The starting design is a nanobody modelled against a cold-shock protein from Candidatus Lokiarchaeota.

Target sequence: MATGTVKWFNSRKGFGFITPSEGDKDVFVHYSAILTDGNEFATLYEGDEVTFESVQGEKGMEAHDVKVTKKAPRQERRGRNYNNNYY

Starting nanobody: QVQLQESGGGLVQAGGSLRLSCAASGHTSSIDQMGWFRQAPGKEREFVGAIFAEDGIPSYADSVKDRFTISRDNAKNTVYLEMNNLKPEDTAVYYCAALAVRDLSYYSNRQDQYWGQGTQVTVSS

Predicted structure:
Amino acid sequence: MATGTVKWFNSRKGFGFITPSEGDKDVFVHYSAILTDGNEFATLYEGDEVTFESVQGEKGMEAHDVKVTKKAPRQERRGRNYNNNYY
Amino acid sequence: QVQLQESGGGLVQAGGSLRLSCAASGHTSSIDQMGWFRQAPGKEREFVGAIFAEDGIPSYADSVKDRFTISRDNAKNTVYLEMNNLKPEDTAVYYCAALAVRDLSYYSNRQDQYWGQGTQVTVSS
């Protein structure tokens, strides 16, 4: 089981990369590999800390069983809001 | 920046079917995923299913995957939830939700989650 930090994730296309805590190569992550607790969309945010299993996939190393262990701060919209309030 | 309007909730007998709609407006080109969550009385809100904007592939919670179908009409910016073989435990307020990219003044690919007002679905035995 490896650890890492989400480098970026394209939520429109459902994939991204993790910078592993050890090793030199970023690890590919597909949205289907993300473990959720069922109360959020399957997505990742830049800076999220994760655990995962790194496995050899068809196009290189892939992350499986990705779990967010520490959420990075989510950026707030201009004019701080709650539950989609106005600016 | 994104507004969501649900419709189609109501009362239905067990074993019946119901179709919910969610129309998106505002900055709809920024939507990365749309989907449905639900909250039954006394329970936490839970994921039901979602669809990705790019490829239209749906995903579902295990509890509904054989009975519910999510589809999208891109021309209308509308996502549907077809619920079949409904059970009393499906009774909940159903919320449309969208994951959308924030404006460019910060960073592209930063997402906010937007919620509709919810629509009640009641399944009687």

Every structure and binding effect here is a computed prediction, not an experimental measurement. Numbering runs sequentially along each chain, not by an antibody scheme, and residues belong to the binder unless marked as the target's.

The nanobody gathers Gln33, Phe37, Ala50, Ala97, Leu99 and Gln113 around target Phe41, while framework Phe47 makes a backbone hydrogen bond with target Gly38. CDR1 and CDR2 meet the target loop from Ser11 to Lys13, where Asp32 forms a salt bridge with target Arg12. Each candidate is compared with the reference, the best design so far.

## Position 29

What happens on mutating serine 29 to leucine in CDR1?

Result: The candidate ranks about the same and is not kept. Either residue hydrogen-bonds to target Arg12 through its own backbone, which probably makes the side chain matter little.

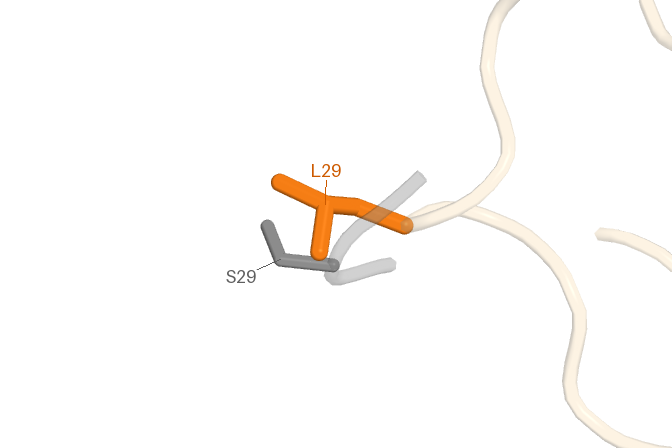
Serine 29 to leucine, with no target residue near enough to draw; close-ups show old side chains gray, new ones orange and target residues blue. Dashes in these pictures mark polar contacts in a single prediction; the text follows the consensus of the predictions, so the two can differ.

## Position 111

How does shortening glutamine 111 to asparagine in CDR3 fare?

Result: The calculation favors it, and it becomes the reference. Gln111 hydrogen-bonds to target Ser11 and rests against target Tyr45, whereas Asn111 makes no lasting contact. The contacts do not explain the gain.

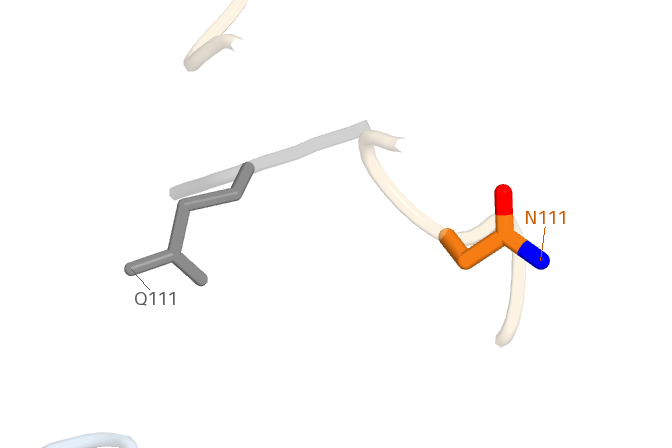
Glutamine 111 to asparagine, old binder overlaid on the new pose, with no target residue near enough to draw.

## Position 104

What about leucine 104 to glutamine, also in CDR3?

Result: This ranks better and is carried forward. Leu104 has no steady partner, and Gln104 only grazes target Arg77. Elsewhere, Arg45 gains a hydrogen bond to the target Asn39 backbone and Asp112 meets target Tyr45, while Gln33 and Glu54 lose bonds to the target backbone. The benefit may be indirect.

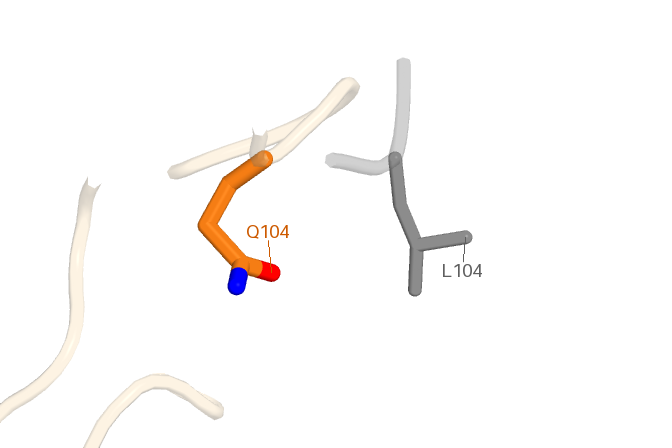
Leucine 104 to glutamine, old binder overlaid on the new pose, with no target residue near enough to draw.

## Positions 52, 54 and 108

What follows from combining phenylalanine 52 to glutamine, glutamate 54 to tryptophan and serine 108 to aspartate?

Result: The combination is strongly disfavored by the calculation. In CDR2, Gln52 keeps target Tyr31 but leaves target Lys13 and Gly14, and Trp54 gives up the salt bridge to target Arg12. In CDR3, Asp108 puts negative charge near target Glu76. Any of these could contribute.

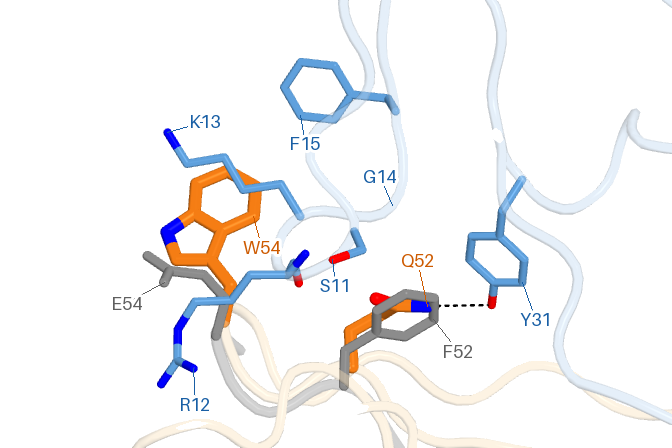
Phenylalanine 52 to glutamine and glutamate 54 to tryptophan, beside target Ser11 to Phe15 and Tyr31.

## Position 32

What does aspartate 32 to glycine do in CDR1?

Result: It ranks far worse. Asp32 hydrogen-bonds to target Ser11 and packs against both it and target Arg12; glycine, lacking a side chain, only brushes them. The pose moves and Arg45 loses target Asn39, suggesting that Asp32 helps seat the binder.

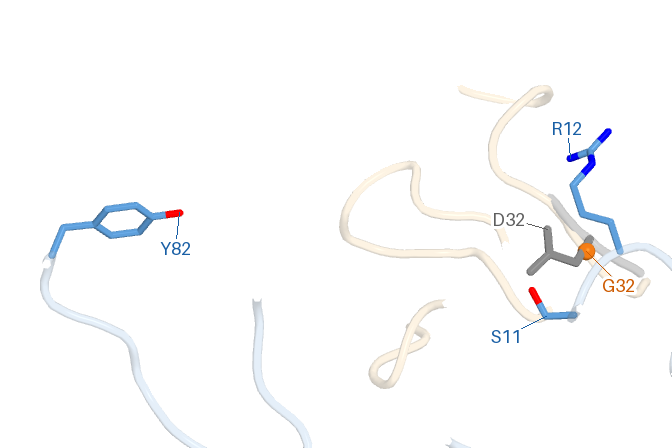
Aspartate 32 to glycine, with target Ser11, Arg12 and Tyr82.

## Positions 32, 112 and 113

How do aspartate 32 to glutamine, aspartate 112 to serine and glutamine 113 to asparagine fare together?

Result: The ranking is essentially unchanged, and the reference stays. Gln32 preserves the hydrogen bond to target Ser11. In a shifted pose, Ser112 lets go of target Tyr45, and Asn113 loses the bond to the target Phe41 backbone. These losses are tolerated here, though opposing effects could be cancelling.

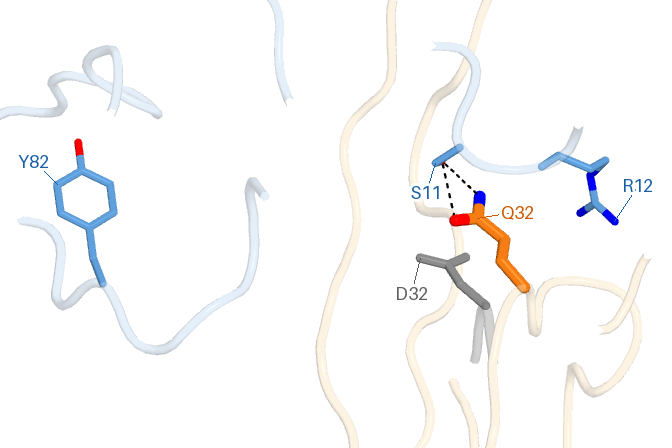
Aspartate 32 to glutamine, with target Ser11, Arg12 and Tyr82.

## Position 113

What comes of glutamine 113 to histidine in CDR3?

Result: The mutation is computed to be highly unfavorable. His113 still lies against target Phe41 but loses the hydrogen bond to its backbone, and the binder shifts, shedding contacts with target Asn39 and Tyr45. Since Asn113 also lacks that bond, the rigid ring's fit may matter more than the bond itself.

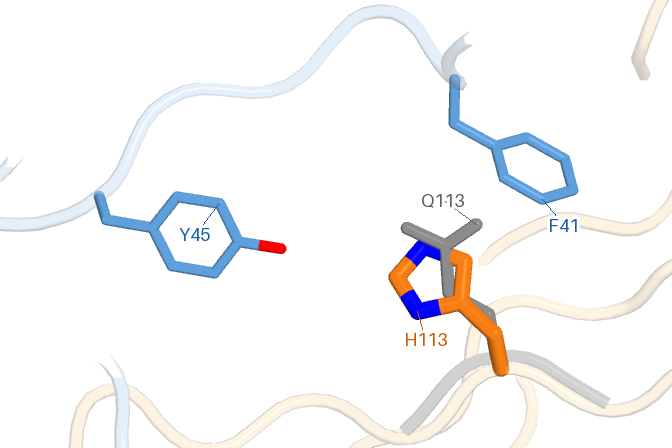
Glutamine 113 to histidine, old binder overlaid on the new pose, with target Phe41 and Tyr45.

## Position 54

What is the effect of glutamate 54 to asparagine in CDR2?

Result: It is expected to reduce affinity. Asn54 still packs against target Arg12 and Lys13, but a neutral amide cannot keep the salt bridge to the arginine. This basic patch seems to prefer an acidic partner.

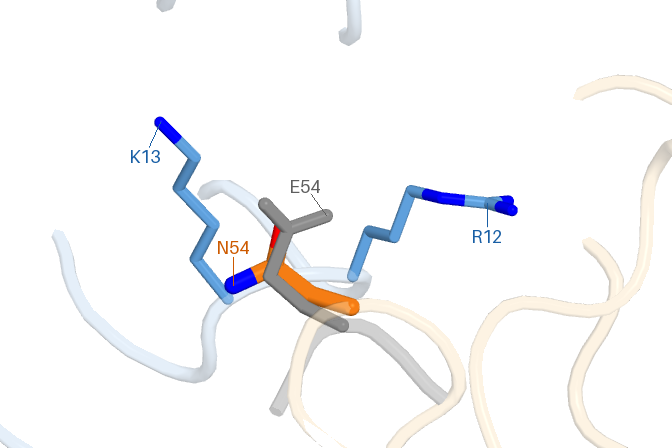
Glutamate 54 to asparagine, with target Arg12 and Lys13.

## Position 32 again

How does aspartate 32 to glutamate, with the same charge on a longer chain, compare?

Result: The candidate ranks worse. Glu32 keeps the local contacts with target Ser11 and Arg12, but Asp112 loses target Tyr45 and Arg45 stops packing on target Asn39. Length alone is an uncertain explanation, since the similarly sized glutamine is tolerated alongside other mutations.

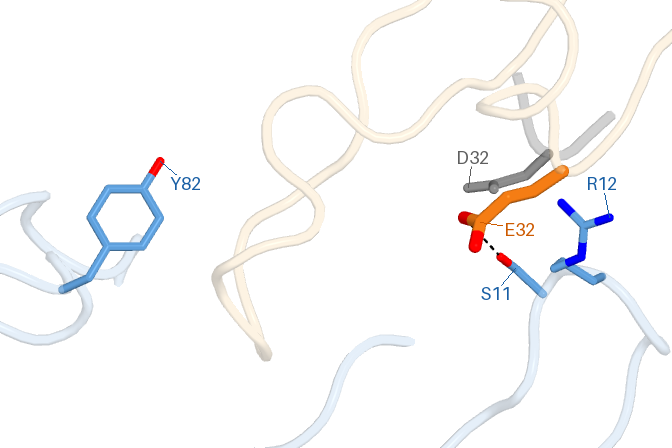
Aspartate 32 to glutamate, with target Ser11, Arg12 and Tyr82.

## Positions 29, 53 and 101

What happens with serine 29 to glutamine, alanine 53 to aspartate and valine 101 to serine, one in each CDR?

Result: The calculation heavily disfavors the set. Gln29 gains a backbone hydrogen bond to target Arg12, and Asp53 a salt bridge to it. However, Ser101 abandons valine's packing on target Tyr45, and Arg45 loses target Asn39 as the pose changes. No single mutation can be blamed, but a new salt bridge guarantees nothing.

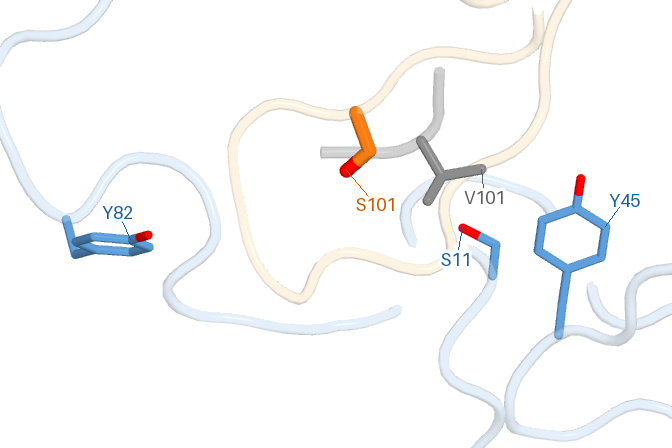
Valine 101 to serine, with target Ser11, Tyr45 and Tyr82.

## Positions 30, 33 and 52

And serine 30 to glutamate, glutamine 33 to arginine and phenylalanine 52 to histidine, across CDR1 and CDR2?

Result: Together they are expected to enhance affinity, and they enter the reference. Glu30 only skims target Arg12. Arg33 keeps target Phe41, reaches target Tyr31, and trades a hydrogen bond to the target Ser11 backbone for one to that of target Ala42. His52 retains a ring against target Tyr31 and adds a bond to the target Arg12 backbone. The pose shifts, and Glu54's salt bridge moves to target Lys13. The gain belongs to the group.

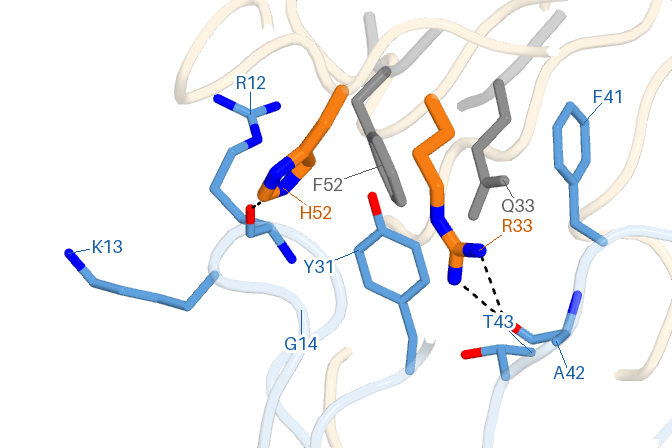
Phenylalanine 52 to histidine and glutamine 33 to arginine, with target Arg12 to Gly14, Tyr31 and Phe41 to Thr43.

## Position 33

What does reversing a charge, arginine 33 to glutamate, do?

Result: It ranks much worse. Glu33 keeps target Phe41 but loses target Tyr31 and Ala42, and the binder shifts. A carboxylate is shorter, cannot donate a hydrogen bond to a backbone carbonyl, and probably suits these aromatic surroundings poorly.

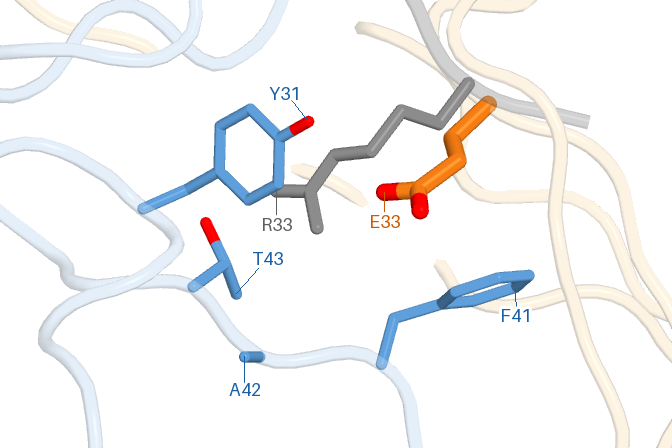
Arginine 33 to glutamate, with target Tyr31, Phe41, Ala42 and Thr43.

## Positions 32, 54 and 108

How do aspartate 32 to glycine, glutamate 54 to leucine and serine 108 to glycine rank as a set?

Result: They are computed to be unfavorable. Gly32 loses the hydrogen bond to target Ser11 and the salt bridge to target Arg12. Leu54 packs on target Lys13 without pairing its charge, Gly108 loses faint contacts, and the pose moves. This agrees with the earlier single mutations at 32 and 54.

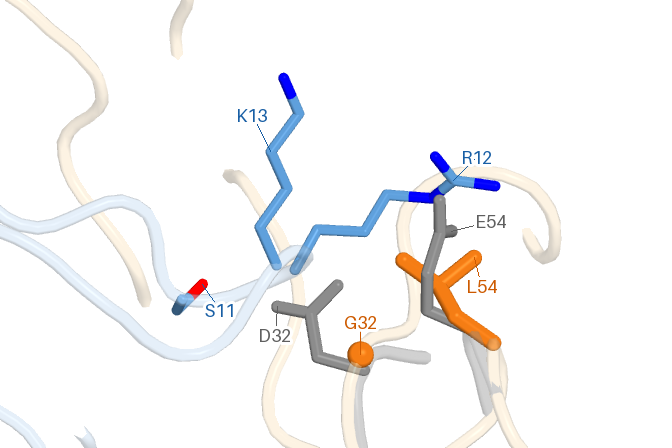
Glutamate 54 to leucine and aspartate 32 to glycine, with target Ser11, Arg12 and Lys13.

## Position 33 again

What about trimming arginine 33 to alanine?

Result: This is disfavored by the calculation. Ala33 scarcely reaches target Phe41 and loses target Tyr31 and Ala42. The milder penalty compared with glutamate suggests that arginine's contacts help and that negative charge here costs extra.

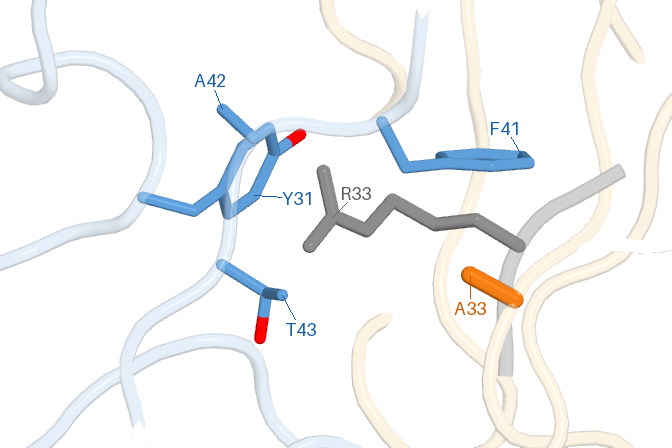
Arginine 33 to alanine, with target Tyr31, Phe41, Ala42 and Thr43.

## Position 111 again

What follows from lengthening asparagine 111 to arginine?

Result: The candidate ranks worse. Arg111 reaches target Tyr45, but the pose shifts and Phe47 loses its backbone bond with target Gly38. Glutamine also touches that tyrosine and ranks below asparagine, so a long side chain here may interfere with seating.

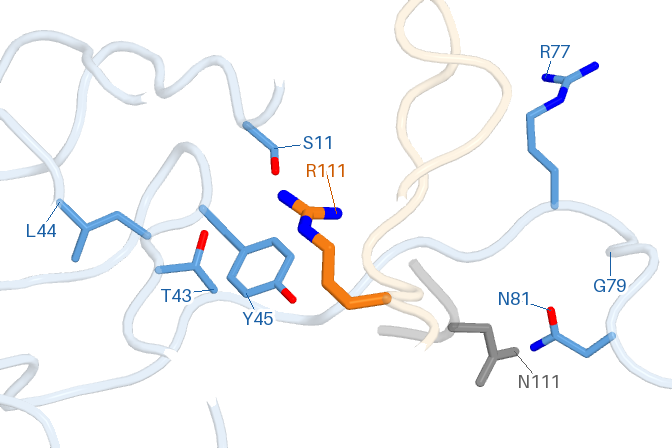
Asparagine 111 to arginine, with nearby target residues including Ser11, Thr43, Leu44 and Tyr45.

## Position 108

What does serine 108 to threonine do in CDR3?

Result: The calculation shows no real preference, and the reference stays. Where serine only grazes the target, Thr108 packs on target Arg74 and makes a backbone bond with target Gln75 in a shifted pose. These contacts near the target's tail appear to add little.

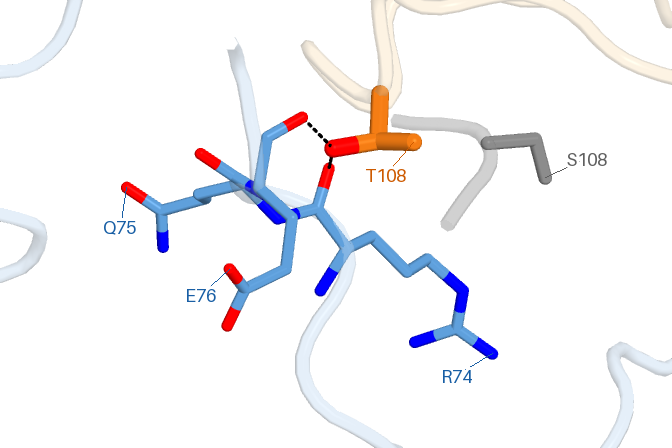
Serine 108 to threonine, old binder overlaid on the new pose, with target Arg74, Gln75 and Glu76.

## What the predictions favor

The best design carries glutamine 111 to asparagine, leucine 104 to glutamine, serine 30 to glutamate, glutamine 33 to arginine and phenylalanine 52 to histidine. It ranks far better than the start, and its predicted interface is moderately confident.

Final nanobody: QVQLQESGGGLVQAGGSLRLSCAASGHTSEIDRMGWFRQAPGKEREFVGAIHAEDGIPSYADSVKDRFTISRDNAKNTVYLEMNNLKPEDTAVYYCAALAVRDQSYYSNRNDQYWGQGTQVTVSS

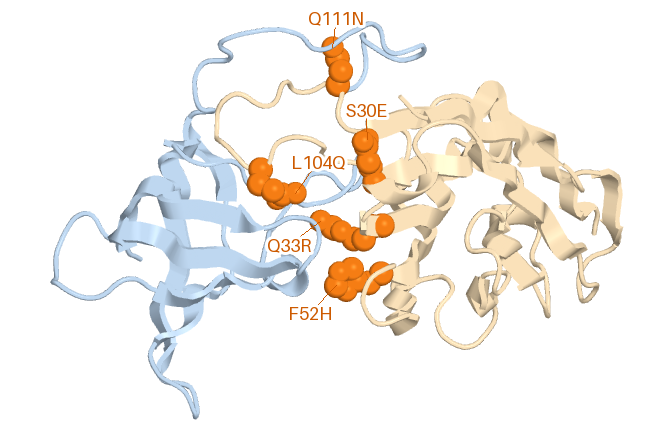
The final complex, target pale blue and binder pale orange, with side chains that differ from the start as orange spheres.

The modelled interface centers on target Phe41, enclosed by nonpolar Phe37, Ala50, Ala97 and Leu99. Arg45 and Phe47 hold the backbone of target Asn39 and Gly38, while Arg110 pairs with target Asp48, though none of these binder positions is varied. The predictions favor a long hydrogen-bond donor, arginine, at 33 between target Tyr31 and Phe41, and glutamine over histidine at 113. Facing target Ser11, Arg12 and Lys13, they favor aspartate at 32 and glutamate at 54, with histidine at 52 supported only in combination. In CDR3 they prefer polar glutamine at 104 and short asparagine at 111.

They argue against glycine or glutamate at 32, an acidic or tiny residue at 33, removing the charge at 54, and long side chains at 111. Above all, they do not reward an added contact that comes at the expense of the binder's seating elsewhere.